# Mutations in a minibinder against a glutaredoxin-like protein

A phenylalanine on a strand of the target, a glutaredoxin-like protein, presents its ring to a 94-residue minibinder. Leucine and methionine extend this nonpolar patch, and charged residues border it. All structures and binding effects described here come from computation, and none has been measured experimentally.

Target sequence: MLWFQGNSMQLARSSLGLFLINCSASKTTLPVLTLFTKDPCPLCGKAKEVLKPYKNRFILQEVNVTLPENSAWYERYKFDIPVFHLCGQFLMMHRENTSKLEKQLLKLEQQSTGG

Starting binder sequence: PFGYLSEAQLQVIRDMIAMHQNYAMNNDDFDLEDAEYMAKSILRHAGLSESEIERFFEKYGIEEKLREAYEQNLDAFKQKFIQIMNFIMALIQQ

Here is the predicted structure of the unmutated complex.
């Protein structure tokens, strides 16, 4: 995996495409939560509603797997959507899990004291 | 009882197994629900219906093996999950 460094927001390339990735949780930067979606996706809508209380603790990036440029993501996740990555790494699939998200956000927020 | 899988489909499955194993190794809140869902997701990609997945779990004692390891400790549980993913991959590639 390749990415750019030197700021609070990083771009990364994997075999599945280019993404915004940030794994810093500081006063001025937020980690990126990626939501893989499809059309239609009632569960994706519900997940976003449940995650609203956390919206100030991450940057939401949506990746619609039904778009032609995302066909590799469609093949990987078509049965499991909604799927979430945090900082480019898989976090949870099928449904939102606020306990898992909160634990990972707290870990990142605590680690940011060094920089 | 896996039908035909193209090389592209096999590569998706290998990539998903690697991702699930990495998640298990790096997350202390990895639990039984995660492991069972992840194993079933792989079997769905391999073309099994929900009833075929249930029979697979029953035949190989997947749920019992995961539960037994989970009751031991987290490291034993993670290692058992990794072993089960490798076992499934070996069967798919036969």
């Amino acid at each position: 995996m390749l990415w750019f460094q030197g700021n609070s927001m990083q771009l990364a390339r994997s075999s599945l495409g280019l993404f915004l990735i940030n794994c810093s949780a500081s006063k001025t930067t937020l980690p990126v939560l990626t939501l893989f979606t499809k059309d239609p996706c009632p569960l994706c809508g519900k997940a976003k509603e449940v995650l609203k209380p956390y919206k100030n603790r991450f940057i939401l990036q949506e990746v619609n797997v039904t778009l032609p440029e995302n066909s590799a993501w469609y093949e990987r996740y078509k049965f499991d959507i909604p799927v979430f990555h945090l900082c480019g790494q898989f976090l949870m699939m099928h449904r939102e899990n606020t306990s898992k998200l909160e634990k990972q956000l707290l870990k990142l927020e605590q680690q940011s004291t060094g920089g | 009882p896996f039908g035909y899988l193209s090389e592209a489909q096999l590569q998706v499955i290998r990539d998903m197994i690697a991702m699930h194993q990495n998640y298990a190794m790096n997350n202390d809140d990895f639990d039984l629900e995660d492991a069972e869902y992840m194993a079933k997701s792989i079997l769905r990609h391999a073309g099994l219906s929900e009833s075929e997945i249930e029979r697979f779990f029953e035949k190989y004692g997947i749920e019992e093996k995961l539960r037994e390891a989970y009751e031991q400790n987290l490291d034993a549980f993670k290692q058992k999950f990794i072993q089960i993913m490798n076992f499934i991959m070996a069967l798919i590639q036969q």

Binder helix 1 lies against target Arg76, Tyr77, Phe90 and Leu91. The following loop reaches target Lys103 and Gln104, while helix 2 meets target Phe79, Asp80, Met93 through Arg95, and Lys100. Below, residues numbered 75 or higher belong to the target and all others to the binder. Each design is made from, and compared with, the incumbent, the best design so far.

## Asn27→Leu and Asp29→Trp

In the binder loop, Asn27 hydrogen-bonds to target Gln104 and Asp29 rests against Lys103. Replacing them with leucine and tryptophan is predicted to weaken binding. Leu27 meets Gln89 and Phe90, while Trp29 touches Gln89, Leu91 and Gln104 and bonds to the Phe90 backbone. The binder shifts, gaining salt bridges but losing the Met19–Phe90 and His20–Met93 contacts, perhaps because the bulkier loop displaces helix 1.

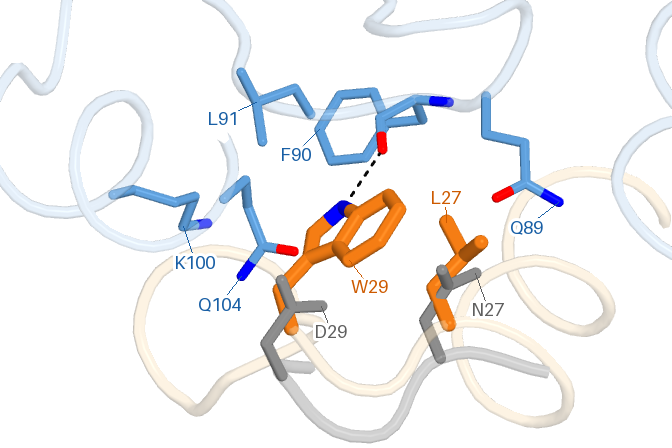
Asn27→Leu and Asp29→Trp near target Gln89, Phe90, Leu91 and Gln104, with the old binder laid onto the new pose (old side chains gray, new orange, target blue). These views use one predicted model apiece and draw its polar contacts as dashes; the text follows the consensus of the predictions, so the two can differ.

## His45→Lys

His45, on helix 2, hydrogen-bonds to the backbone of target Glu75 and Arg76 and leans on Phe79. Lysine here is predicted to impair binding severely. No reliable pose emerges, suggesting that a flexible amine cannot replace a ring that both packs and hydrogen-bonds.

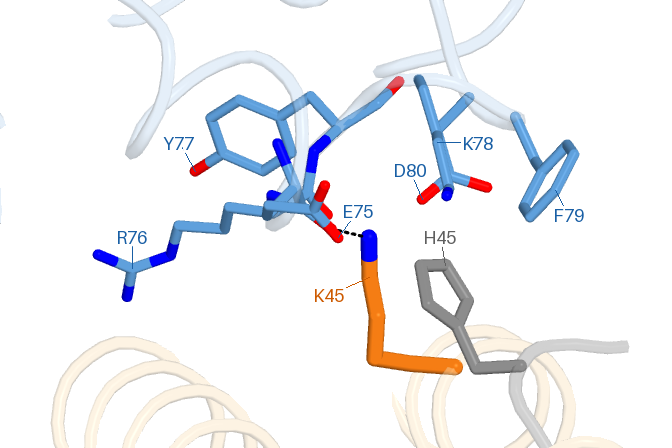
His45→Lys beside target Glu75, Arg76 and Phe79.

## Arg44→Ile

Arg44, also on helix 2, lies against target Phe79. Its mutation to isoleucine is predicted to destabilize the complex greatly. The binder's placement becomes uncertain, so contacts offer no explanation, although branching close to the backbone may fit poorly here.

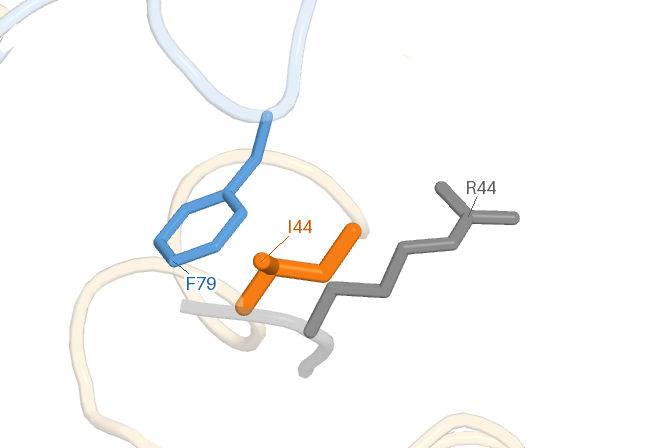
Arg44→Ile beside target Phe79.

## Ser41→Ala

Alanine removes the hydroxyl through which Ser41, on helix 2, bonds to target Asp80. The mutation is predicted to weaken binding sharply, and no dependable pose remains. Since little else changes, that hydrogen bond is probably an anchor.

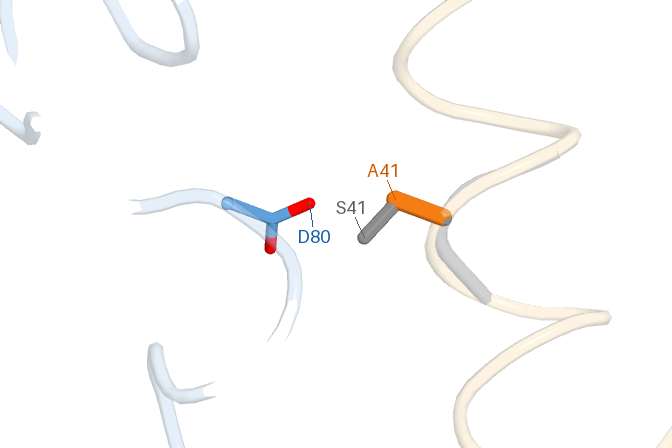
Ser41→Ala near target Asp80, with the variant laid onto the incumbent's pose.

## Met16→Leu

Met16, on helix 1, rests against target Arg76. Leucine in its place is predicted to improve binding, and this design becomes the incumbent. Leu16 has the same partner, so the contacts do not explain the gain; a less flexible side chain may cost less to hold still.

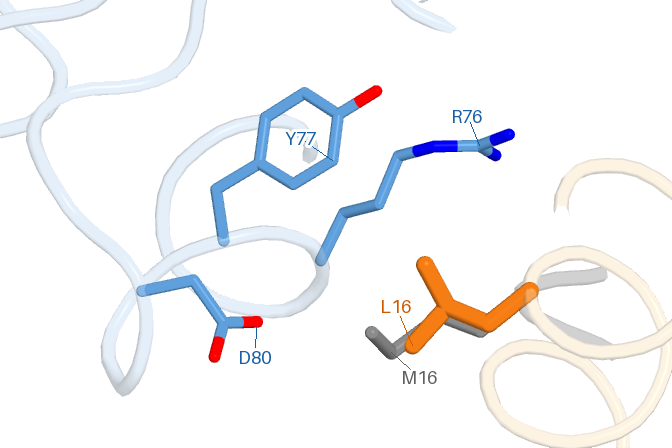
Met16→Leu near target Arg76, Tyr77 and Asp80.

## Ser41→Glu and His45→Arg

Charged residues replace Ser41, the partner of target Asp80, and His45, which engages Phe79 and the nearby backbone. Together they are predicted to destabilize the complex severely, leaving its geometry unresolved. Glutamate may repel Asp80, but its effect cannot be separated from arginine's.

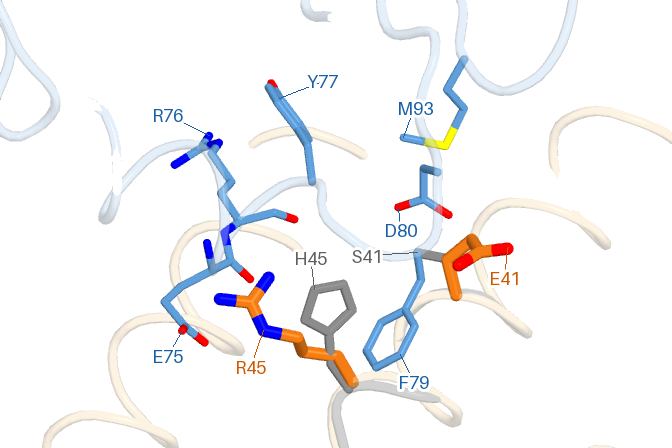
Ser41→Glu and His45→Arg near target Arg76, Phe79 and Asp80, overlaid on the incumbent's pose.

## Asp15→Gln and His20→Asn

On the incumbent's helix 1, Asp15 only grazes target Arg76, and His20 contacts Met93. Amides at both positions are predicted to leave binding about the same and are not kept. Gln15 remains marginal and Asn20 has no lasting partner, so neither original contact appears essential.

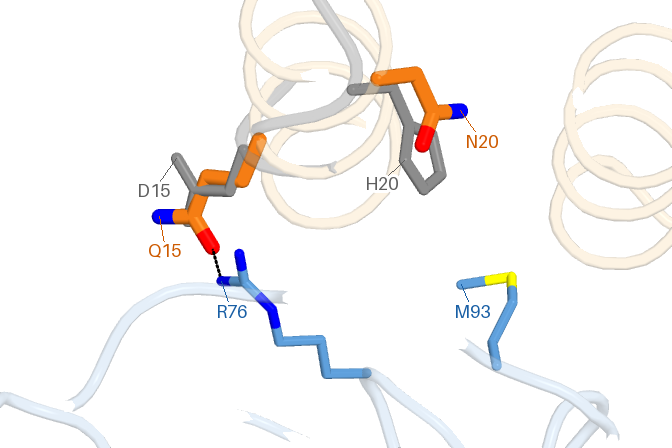
Asp15→Gln and His20→Asn beside target Arg76 and Met93.

## Arg44→Asn

A short, neutral asparagine replaces Arg44 against target Phe79. Predicted binding is essentially unchanged, and the incumbent stays. Asn44 still touches Phe79, although the His20–Met93 and Tyr37–Asp80 contacts lapse. Positive charge thus seems dispensable here, and isoleucine's penalty more likely reflects its shape or lack of polarity.

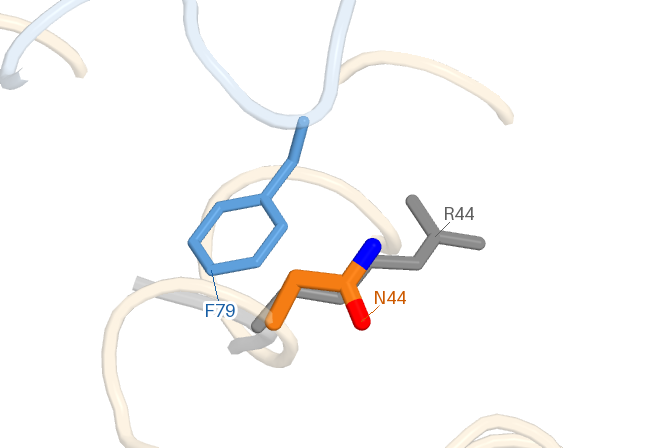
Arg44→Asn beside target Phe79.

## Arg44→Trp and His45→Phe

Arg44 and His45 both contact target Phe79, and His45 also bonds to the target backbone. Placing tryptophan and phenylalanine here is predicted to impair binding greatly. No clear pose results; tryptophan's bulk or phenylalanine's lack of hydrogen-bonding groups could be responsible.

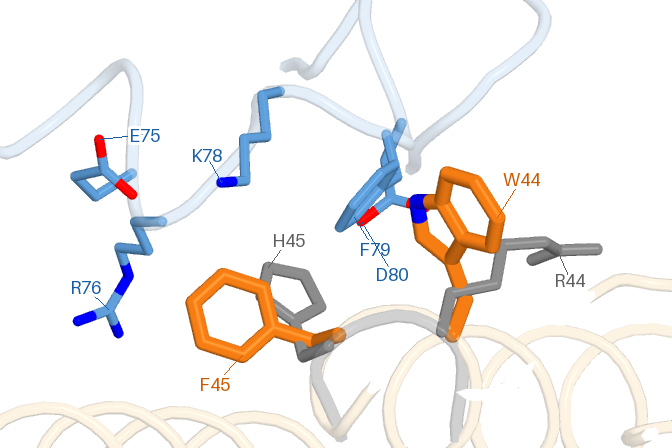
Arg44→Trp and His45→Phe near target Glu75, Arg76 and Phe79, overlaid on the incumbent's pose.

## Asn22→Asp and Glu52→Ala

Neither Asn22 on helix 1 nor Glu52 on helix 3 consistently touches the target. With aspartate and alanine, predicted binding hardly moves, and the incumbent remains. The new residues also lack steady partners, which probably explains the indifference.

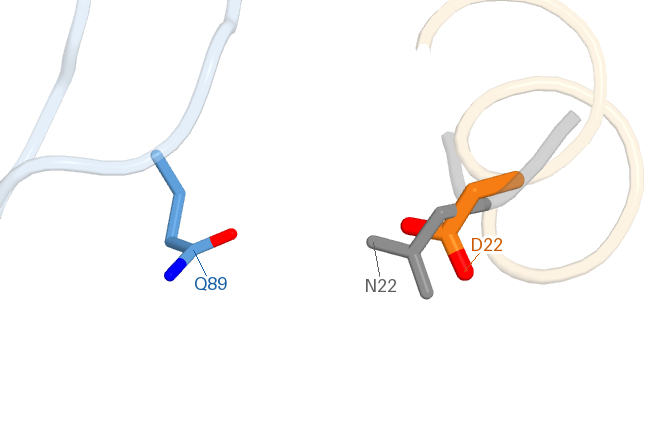
Asn22→Asp with target Gln89.

## Tyr23→Ile and Arg44→Trp

Tyr23, on helix 1, covers target Phe90 and Leu91 and hydrogen-bonds to Lys100 and the Leu91 backbone, while Arg44 contacts Phe79. The double mutation is predicted to weaken binding drastically, with no trustworthy pose. Isoleucine lacks tyrosine's ring and hydroxyl, but Trp44 may also contribute.

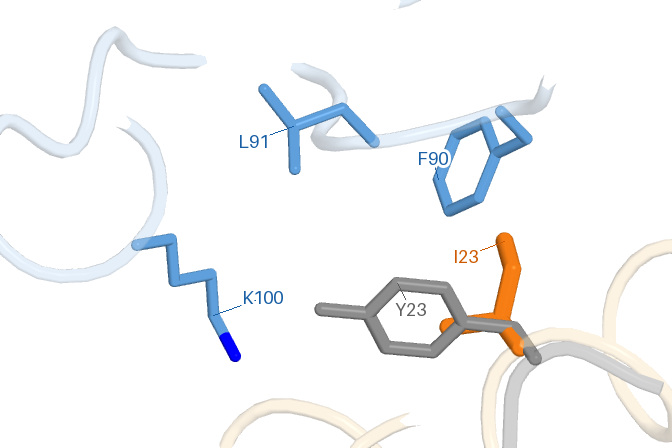
Tyr23→Ile near target Phe90, Leu91 and Lys100, overlaid on the incumbent's pose.

## Asp29→Ile and Tyr37→Arg

In the incumbent, Asp29 holds target Lys100 by a salt bridge and a backbone hydrogen bond, and touches Lys103. Tyr37, on helix 2, bonds to Asp80 and contacts Met93 and His94. The two mutations are predicted to stabilize the complex, and both are carried forward.

Ile29 lies against Lys100, Lys103 and Gln104, while binder Asp31 takes over the salt bridge. Arg37 bonds to the Met93 backbone and runs along His94 and Arg95, and binder Met38 gains Met93. These contacts may outweigh repulsion from Arg95 and the lost Tyr23–Lys100 bond, though neither mutation can be credited alone.

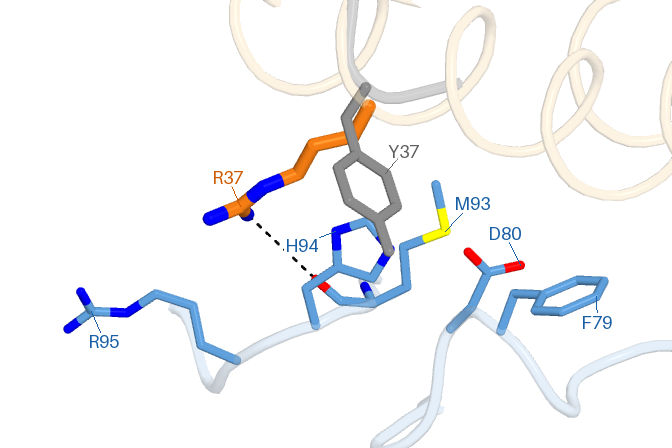
Tyr37→Arg among target Asp80, Met93, His94 and Arg95.

## Arg37→Trp and Ser41→Lys

Tryptophan replaces Arg37 along target Met93, His94 and Arg95, and lysine replaces Ser41 opposite Asp80. This pair is predicted to impair binding severely, and the binder cannot be placed reliably. Lysine complements Asp80 in charge, but two large residues one helical turn apart may crowd the interface.

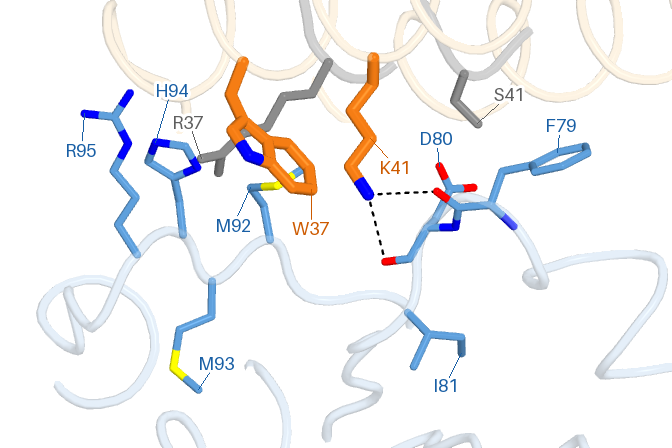
Arg37→Trp and Ser41→Lys near target Asp80, Met93, His94 and Arg95.

## His20→Phe and Ile29→Asp

His20 now has no stable partner, while Ile29 contacts target Lys100, Lys103 and Gln104. Introducing phenylalanine and restoring aspartate is predicted to strengthen binding, giving a new incumbent. Phe20 spans Phe90 and Met93, plausibly burying more of the nonpolar patch. Asp29 and Tyr23 regain their bonds to Lys100, as Asp31 loses its salt bridge and Arg37 its backbone bond. Either mutation could supply the gain.

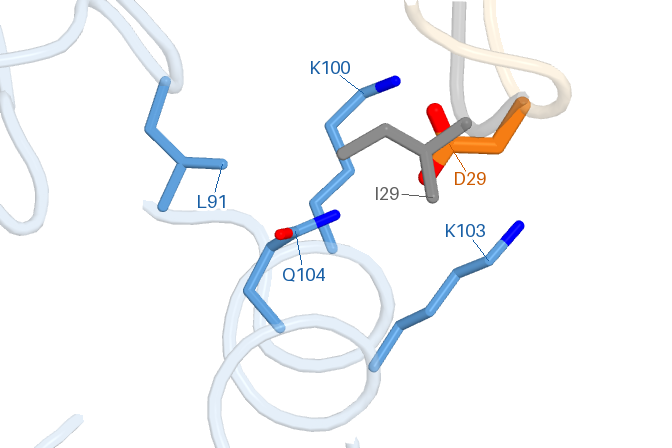
Ile29→Asp beside target Lys100, Lys103 and Gln104.

## Glu33→Val and His45→Arg

Glu33, on helix 2, forms a salt bridge with target Arg95; His45 bonds to the Arg76 backbone and touches Phe79. Valine and arginine are predicted to destabilize the complex. Val33 finds no steady partner, while Arg45 pairs with Glu75 and keeps Phe79 but approaches the positive Lys78. The lost bridge and new repulsion may both matter.

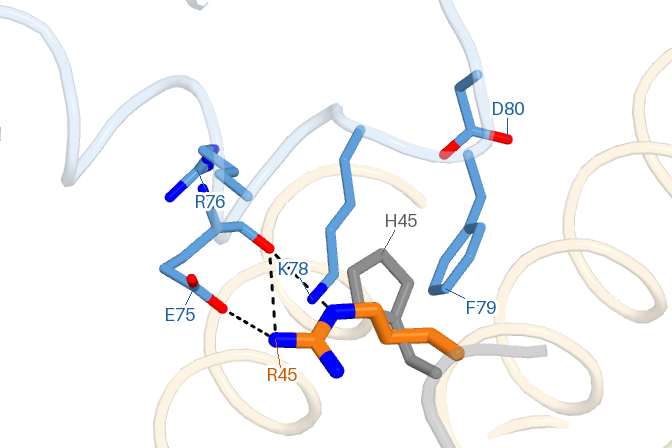
His45→Arg near target Glu75, Lys78 and Phe79.

## Glu33→Tyr and Asp34→Gln

Glu33 and its neighbor Asp34 form salt bridges with target Arg95 and Lys100, respectively. Neutral replacements are predicted to weaken binding greatly. Tyr33 merely brushes Arg95, Gln34 makes no lasting contact, and Arg37 leaves Arg95. This basic edge of the target apparently needs acidic partners.

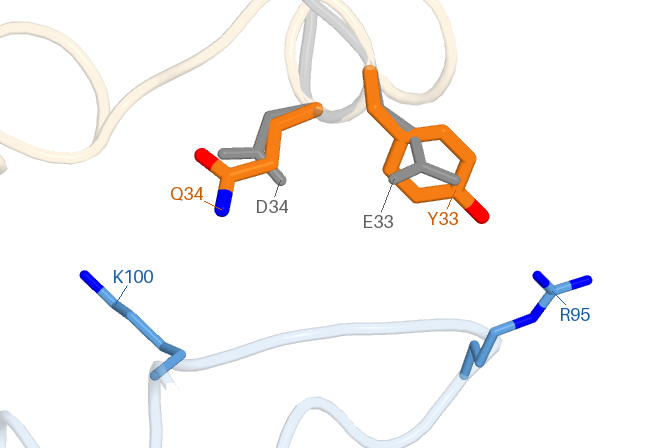
Glu33→Tyr and Asp34→Gln beside target Arg95 and Lys100.

## Tyr23→Glu and Arg44→Met

Glutamate replaces Tyr23 at target Phe90, Leu91 and Lys100, and methionine replaces Arg44 at Phe79. The combination is predicted to impair binding heavily. Glu23 touches Phe90 and pairs with Lys100 but loses Leu91, and Phe20 parts from Phe90. Because Met44 retains Phe79, the missing tyrosine is the likelier cause, though it is not isolated.

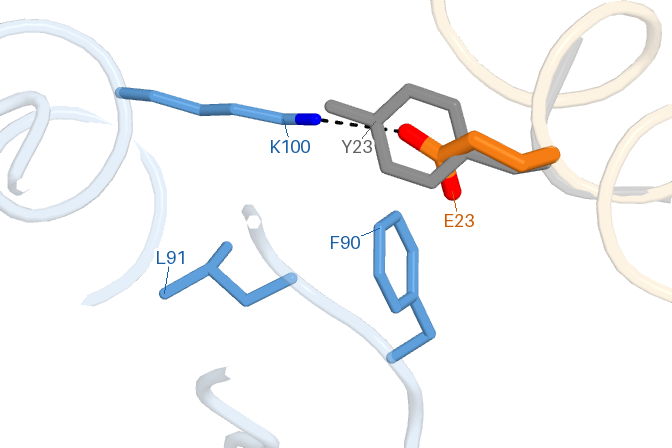
Tyr23→Glu near target Phe90, Leu91 and Lys100.

## Final design: Met16→Leu, His20→Phe and Tyr37→Arg

The best design carries these three mutations, which together are predicted to strengthen binding greatly over the start.

Final binder sequence: PFGYLSEAQLQVIRDLIAMFQNYAMNNDDFDLEDAERMAKSILRHAGLSESEIERFFEKYGIEEKLREAYEQNLDAFKQKFIQIMNFIMALIQQ

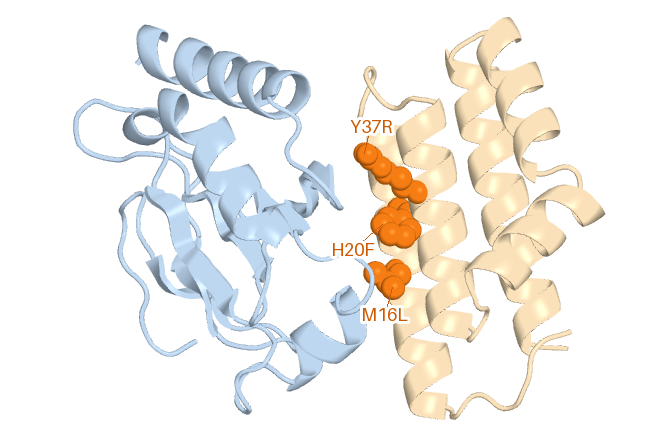
The final complex, with the target pale blue, the binder pale orange and side chains that differ from the start as orange spheres.

The predictions favor nonpolar cover for target Phe90, Leu91 and Met93, supplied by binder Met19, Phe20, Met38 and Tyr23, the last of which also hydrogen-bonds. They prefer leucine to methionine at position 16, against target Arg76. Acids at binder positions 33 and 34 suit target Arg95 and Lys100. Position 29 accommodates aspartate or isoleucine, and Arg37, like Phe20, is supported only as part of a pair.

Around target Phe79 and Asp80, the predictions favor a small hydroxyl at binder position 41, histidine at 45, and arginine or asparagine at 44. They disfavor Ala41, Ile44 and Lys45 individually, along with combinations that enlarge position 41, put tryptophan at 44, remove Tyr23, neutralize Glu33 and Asp34, or fill the loop with leucine and tryptophan.